Fitting a nanobody to a Nostocales helix-turn-helix protein

How do you grip a surface made largely of amides, hydroxyls and carboxylates, when water already serves them so well? Every polar group a binder buries needs a new hydrogen-bond partner. That is the problem posed by this site on a helix-turn-helix domain-containing protein from Nostocales. All structures here are computed, and each change in binding reflects a model's judgement of the interface, with nothing measured.

The target: MKLNSLGYSARPTLDNYSCQEIAQVLQLNFSTVTRWVKRGWLKATRRSARHYQIRRWHLKQFFENPPQSIKKRIAALDTEAINYLLGRKA

The starting nanobody: QVQLQESGGGLVQPGGSLRLSCAASGSTISNYALGWYRQDPGKGRELVALITSYGSIFYAGSVKGRFTISRDNAKNTVYLEMSSLKPEDTAVYYCNAVGYDSSGNRLSFWGQGTQVTVSS

Structure prediction before any mutation:
């Protein structure tokens, strides 16, 4: 992917996501994604009370080895949407 | 509460182009993820293009390189520019807007759809 901001308003990188962007792409509740972070399943850097930054690498680790309690939910997610988030060609 | 109205559908020959528009009312769309979906007769609905509120864009593989999604927050409108149209693009196209309530639950709004028919 060539260097572009893809719509991030301030200092975005292609390798960092917010919980809201992940939720929008995966068509999930925002609260579902924040729960993954708060339970320690999806590693993130906290920027403010409700704003996390998620590195693509940590998102990859999460999708490849999800906790058993949500394994079926993760398997049901749209594979093309996951590949988009991970920077994989469709 | 967001209301969405699609326009720009119609009959076009293979290889042709169309521009779909989706005007939103009731709320500004700047914080919404916006998308276009389509539904073939006898098939399920599929995502065609998505533009997040952060400006990231995703296309279905079948339309990549031929379709372009864009948003104009000032006009409260999302667009789908379709080019190199094929008969298999024939479908009803739906505009979708997704936001979140204060509890983080997904709020999804749909238009009524606009028919696109690609036939000679």
């Amino acid at each position: 992917m060539k260097l572009n901001s893809l719509g991030y308003s301030a200092r975005p990188t292609l390798d960092n996501y917010s919980c809201q962007e992940i939720a929008q792409v995966l068509q999930l509740n925002f609260s579902t994604v924040t729960r993954w972070v708060k339970r320690g399943w999806l590693k993130a850097t906290r920027r403010s009370a409700r704003h996390y930054q998620i590195r693509r690498w940590h998102l990859k680790q999460f999708f490849e080895n999800p906790p058993q309690s949500i394994k079926k939910r993760i398997a049901a997610l749209d594979t093309e949407a996951i590949n988009y988030l991970l920077g994989r060609k469709a | 509460q967001v209301q969405l109205q699609e326009s720009g559908g119609g009959l076009v020959q293979p290889g042709g182009s169309l521009r779909l528009s989706c005007a939103a009312s009731g709320s500004t769309i700047s914080n919404y993820a916006l998308g276009w979906y389509r539904q073939d007769p006898g098939k399920g609905r599929e995502l065609v293009a998505l533009i997040t509120s952060y400006g990231s864009i995703f296309y279905a593989g079948s339309v990549k390189g031929r379709f372009t999604i864009s948003r104009d927050n000032a006009k409260n409108t999302v667009y789908l520019e379709m080019s190199s149209l094929k008969p298999e693009d024939t479908a009803v196209y739906y505009c979708n807007a997704v936001g979140y309530d204060s509890s983080g639950n997904r709020l999804s709004f749909w238009g009524q759809g606009t028919q696109v028919t690609v036939s000679s």

Numbering runs sequentially along each chain, without an antibody scheme. At the start, the binder's A33, T52, S53 and Y100 surround target Q24. CDR2 also reaches target E21 and Y84, CDR3 follows target Q27 to S31, and framework Y37 hydrogen-bonds to target Q27. Every swap is in the binder, made on the current lead.

1. Is the N31→L + A33→P + S56→V + Y100→K mutant a stronger binder? No, it is predicted to be far weaker, with no reliable docking. Binder N31 only grazed the target, but A33 rested on target Q24, S56 bonded to target E21, and Y100 lay against target Q20, Q24, N29 and F30. Losing that ring looks costly, though four swaps share the blame.

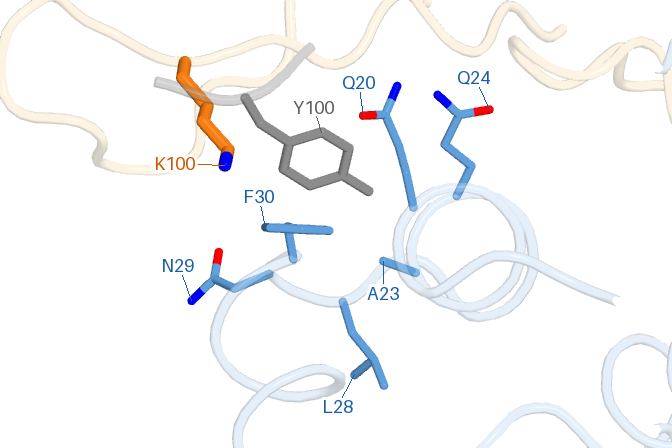
Y100→K laid onto the earlier pose near target Q24, N29 and F30, with the old side chain gray, the new one orange and target residues blue. Here and below, any dashes link polar atoms that lie close in one sampled model; only those that persist from model to model count as bonds in the text.

2. What is the verdict on Y54→H? Neutral, by prediction. This CDR2 histidine still leans on target Q20 and E21 but lacks tyrosine's hydrogen bond to target S18. Binder S53 gains a bond to target Q20 while Y100 loses touch with it, so the changes may cancel. We keep the starting design.

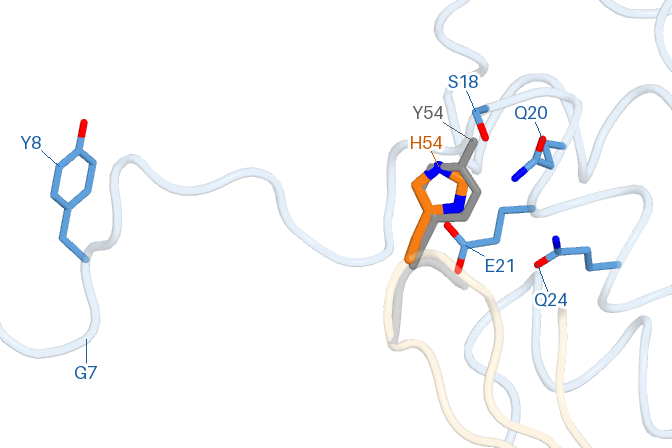
Y54→H beside target S18, Q20 and E21.

3. Does T52→V improve binding? No, the model sees a large regression and finds no dependable pose. This CDR2 threonine sits against target Q24. Valine has nearly the same shape, so the missing hydroxyl is the suspect, perhaps because it suits these polar surroundings or steadies the loop.

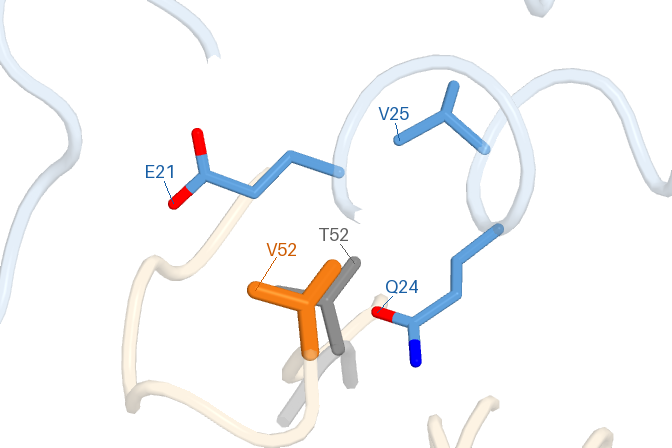
T52→V near target E21, Q24 and V25.

4. With N105→E, does the nanobody hold on as well as before? Yes, and it is predicted to hold better. The CDR3 asparagine hardly reached target N29 and S31, whereas glutamate hydrogen-bonds to both and packs against N29. Its extra length probably brings good acceptors within range. This becomes the current lead.

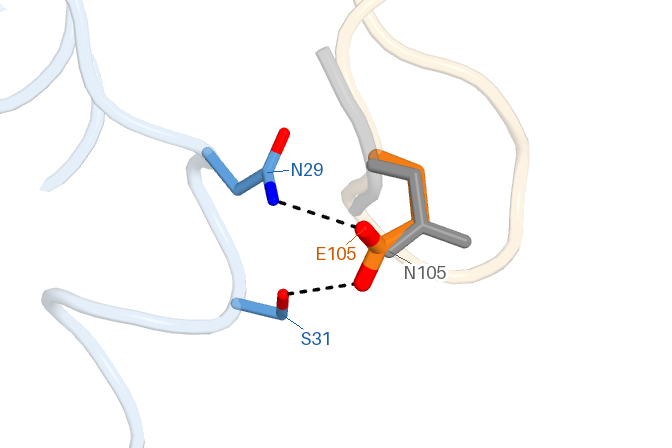
N105→E beside target N29 and S31.

5. Is S53→I + S56→E + S103→G + E105→G a stronger binder? No, it is computed to be much weaker, and no convincing complex forms. The swaps remove side chains that bonded to target Q24 (from S53), Y84 (from S56), and N29 and S31 (from E105); binder S103 was marginal. We cannot separate their effects.

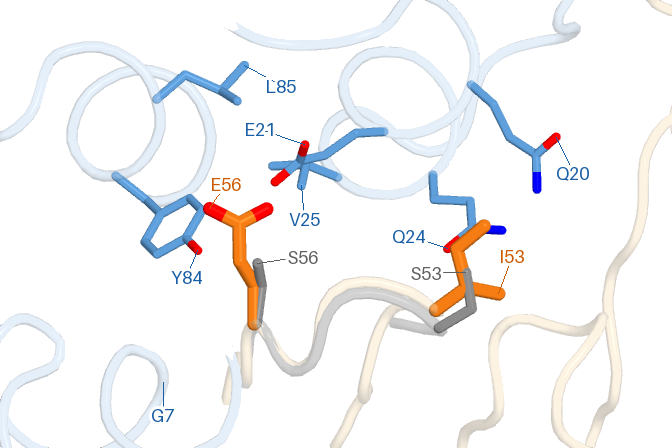
S56→E + S53→I laid onto the earlier pose near target E21, Q24 and Y84.

6. And the verdict on N31→H + Y54→E + I57→P + S103→R? Beneficial, in the prediction. Binder P57 gives up isoleucine's contact with target G7 and makes a backbone bond to target Y84. Binder F58 and G61 engage target E80, and S53 bonds to target Q20. Yet H31 loses a backbone bond to target Q24, R103 only brushes target S31, and E54 trades tyrosine's contacts for a like charge near target E21. The gains apparently outweigh the costs, and all four swaps enter the current lead, with none individually credited.

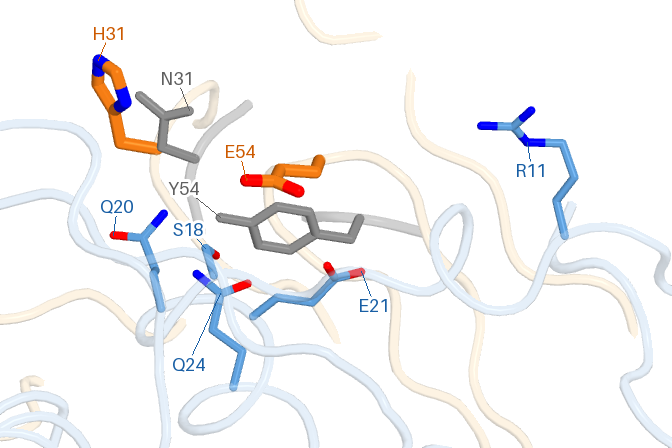
Y54→E + N31→H near target S18, Q20, E21 and Q24.

7. Is A33→Q an improvement? No, it is a predicted regression. The CDR1 alanine fitted against target Q24; glutamine instead touches target L14 and bonds to target E21 and Y84 in a different pose. New hydrogen bonds need not help, and the longer side chain probably cannot fit the original arrangement.

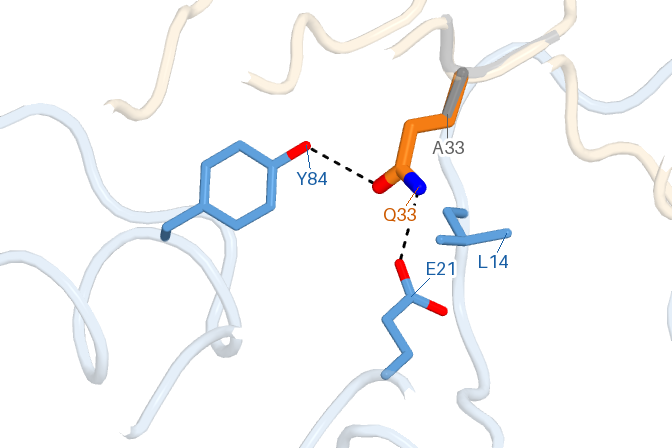
A33→Q near target L14, E21 and Y84, with the old binder laid onto the new pose.

8. Does the T52→K mutant hold on as well as the current lead? No, its modelled grip is far poorer. Threonine packed against target E21 and Q24. Lysine might seem a partner for E21, but the binder docks differently, leaving it bonded to target Y17 and the Y84 backbone, near the like charge of target R56. With valine also disfavored, this position seems to need both compactness and polarity.

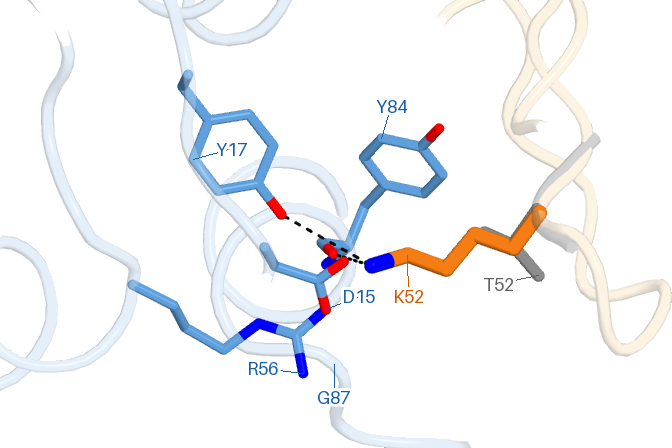
T52→K near target Y17, R56 and Y84, with the old binder laid onto the new pose.

9. Does R106→Y make a stronger binder? No, a far weaker one is predicted, without a trustworthy pose. This CDR3 arginine lies along target Q27, L28 and N29, its backbone bonded to N29. A stiff ring may be unable to follow that loop as a flexible chain does.

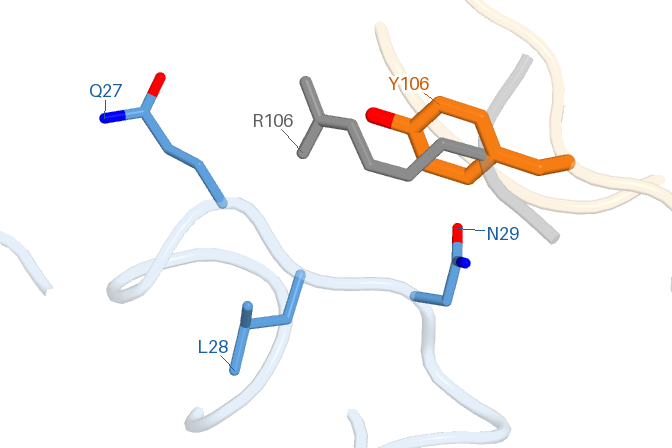
R106→Y laid onto the earlier pose beside target Q27, L28 and N29.

10. How should we judge L107→Y? As beneficial, by the model's estimate. Neither residue at this CDR3 position makes steady contact with the target, but binder Y100 gains a hydrogen bond to the backbone of target A23. The effect may be indirect, through the shape of the loop. The current lead now carries Y107.

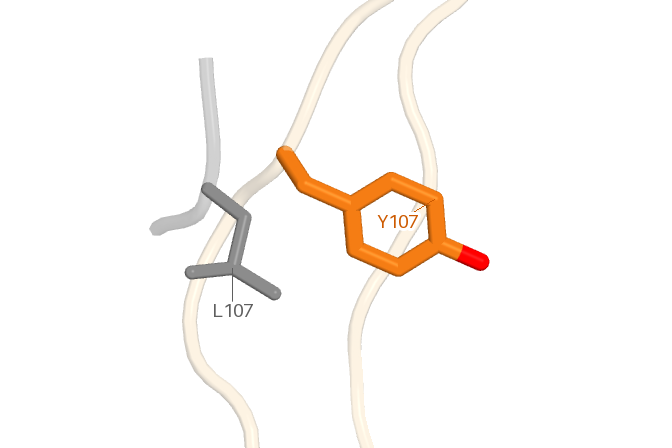
L107→Y, with no target residue close enough to be drawn.

11. Does Y32→D improve binding? No, the computed result is a large regression. The CDR1 tyrosine only skims target Q24, while aspartate meets target L14 in another pose. So slight an original contact hardly explains the loss; the ring may support the binder's own loops.

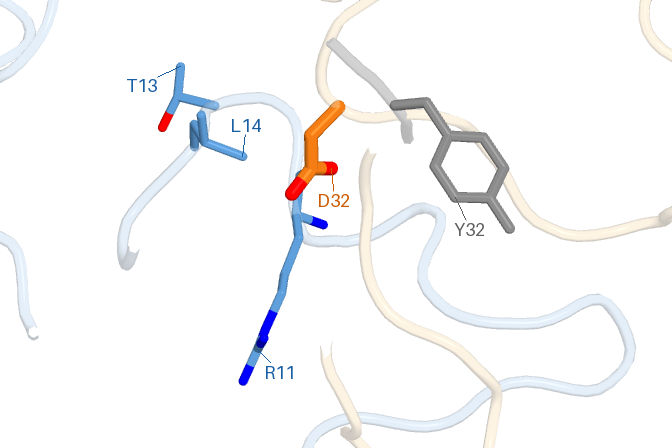
Y32→D near target R11, T13 and L14, with the old binder laid onto the new pose.

12. Does S53→Y hold the target as well as before? No, far less well in the model. Tyrosine keeps the backbone bond to target Q24 and packs on Q20, but loses serine's side-chain bonds to both. The pose shifts, and the bonds from binder E54 to target S18 and from binder Y100 to target A23 disappear. The ring is probably too bulky here.

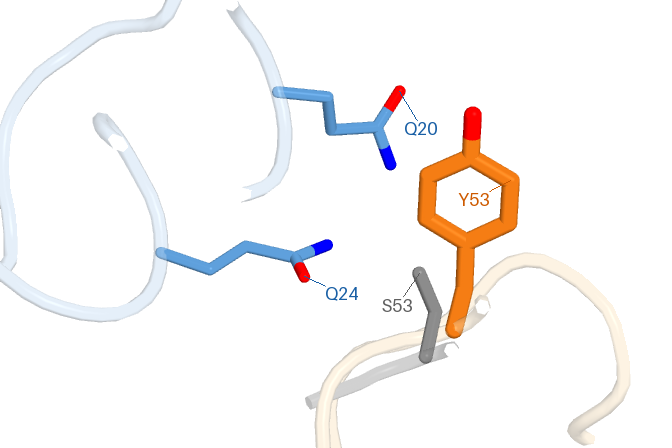
S53→Y beside target Q20 and Q24.

13. Is Y32→E + S53→G + E54→W + G104→K a stronger binder? No, it is predicted to be much weaker, with no credible docking. Beyond changing Y32, it removes the S53 hydroxyl and the glutamate bonded to target S18. It also adds a side chain at G104, whose backbone pairs with target F30 and S31. Any of these could matter.

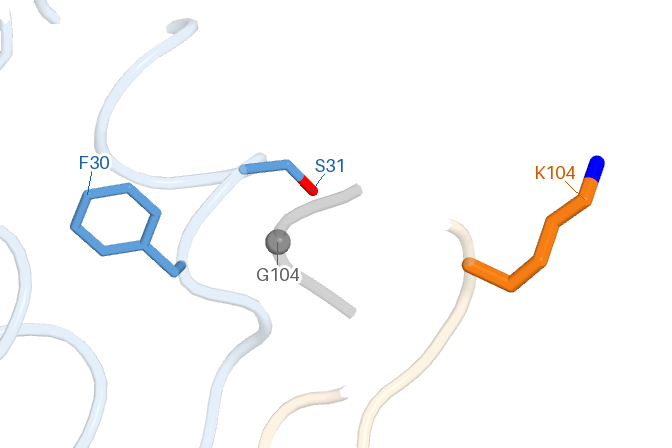
G104→K laid onto the earlier pose beside target F30 and S31.

14. What is the verdict on Y32→N + S53→I + G55→I + S56→D? Strongly detrimental, the model says, and it cannot place the binder with confidence. Binder Y32 and G55 had little or no target contact, but S53 loses its hydroxyl, and an acid replaces the serine that bonded to target E21. Repulsion is plausible, though not isolated.

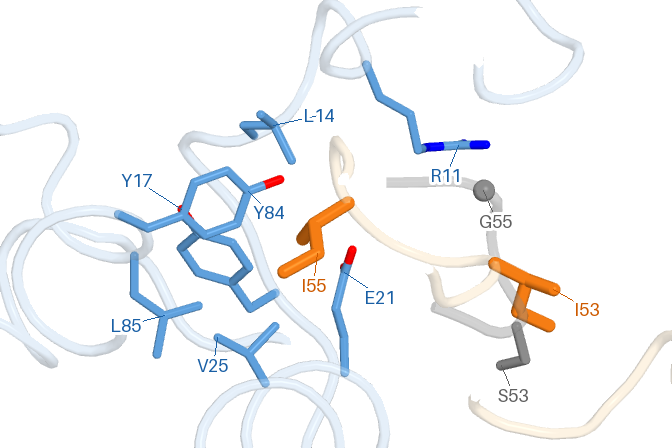
G55→I + S53→I laid onto the earlier pose near target E21, V25 and Y84.

15. Is A33→Q an improvement now that Y107 is present? No, this time the predicted regression is large. Glutamine again abandons alanine's place against target Q24 and, in a different pose, meets target L14 and bonds to Y84. Both backgrounds suggest there is little room here.

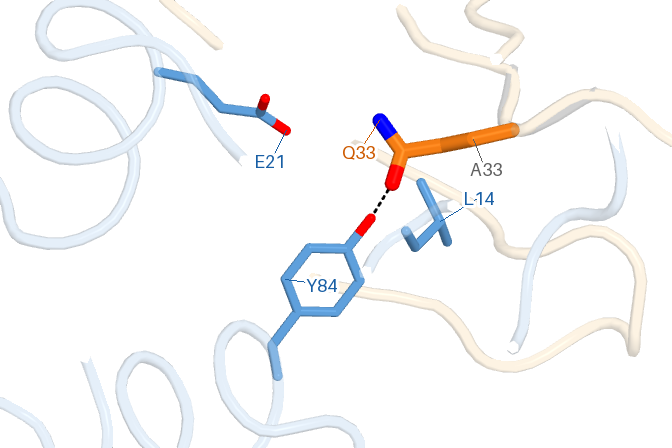
A33→Q near target L14, E21 and Y84, with the old binder laid onto the new pose.

16. Does the S53→D mutant hold on as well as the current lead? No, it is expected to hold far less well. Serine's bonds to target Q20 and Q24 are gone, and aspartate lies against target P12 in a different pose. Being small and polar seems insufficient: a charged carboxylate cannot donate a hydrogen bond as a hydroxyl can.

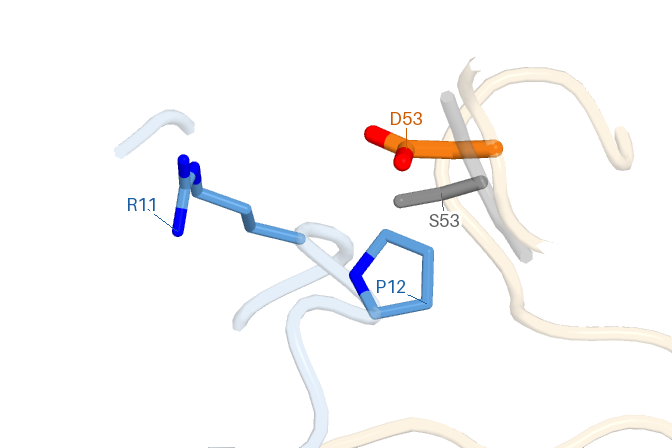
S53→D near target R11 and P12, with the old binder laid onto the new pose.

17. Is S53→L a stronger binder? No, it is computed to be far weaker. The backbone bond to target Q24 survives, but leucine cannot make serine's side-chain bonds. Binder E54 also loses target S18, and binder S56 loses target E21. Serine appears to seat this whole stretch of CDR2.

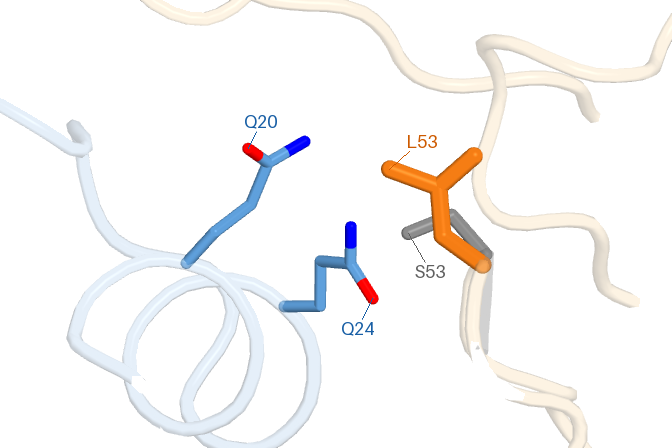
S53→L beside target Q20 and Q24.

The best design is therefore mutant 10, carrying N31→H + Y54→E + I57→P + S103→R + N105→E + L107→Y. It is confidently docked and predicted to bind far better than the start.

Its sequence: QVQLQESGGGLVQPGGSLRLSCAASGSTISHYALGWYRQDPGKGRELVALITSEGSPFYAGSVKGRFTISRDNAKNTVYLEMSSLKPEDTAVYYCNAVGYDSRGERYSFWGQGTQVTVSS

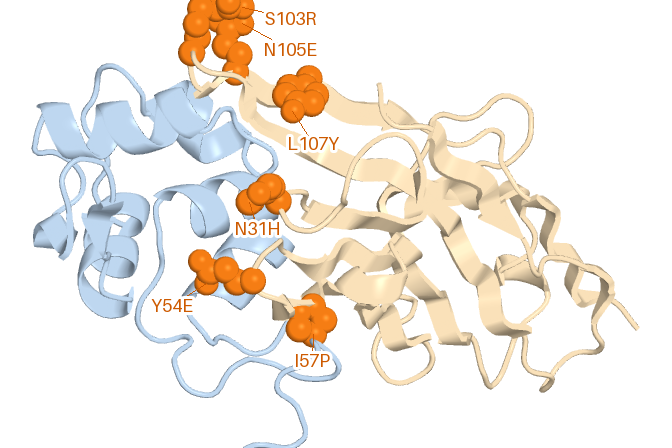
The final complex, with the target pale blue, the binder pale orange and the side chains that differ from the start as orange spheres.

So what does this target want from a binder? Around target Q20, E21 and Q24, the predictions favor compact side chains: alanine at 33, threonine at 52 and, most clearly, serine at 53. Along target Q27 to S31, they favor the binder's flexible R106 and a glutamate at 105 long enough to accept hydrogen bonds. Binder Y100 supplies a broad aromatic contact, G104 pairs backbones, S56 bonds to target E21, and P57, F58 and G61 hold the target's E80 to Y84 helix, though none of these was tested alone.

Binder position 54 appears more tolerant, and tyrosines at 32 and 107 are favored despite little or no direct contact. The predictions argue against bulk or charge at 52 and 53, losing either hydroxyl, lengthening 33, an acid at 32 and a ring at 106.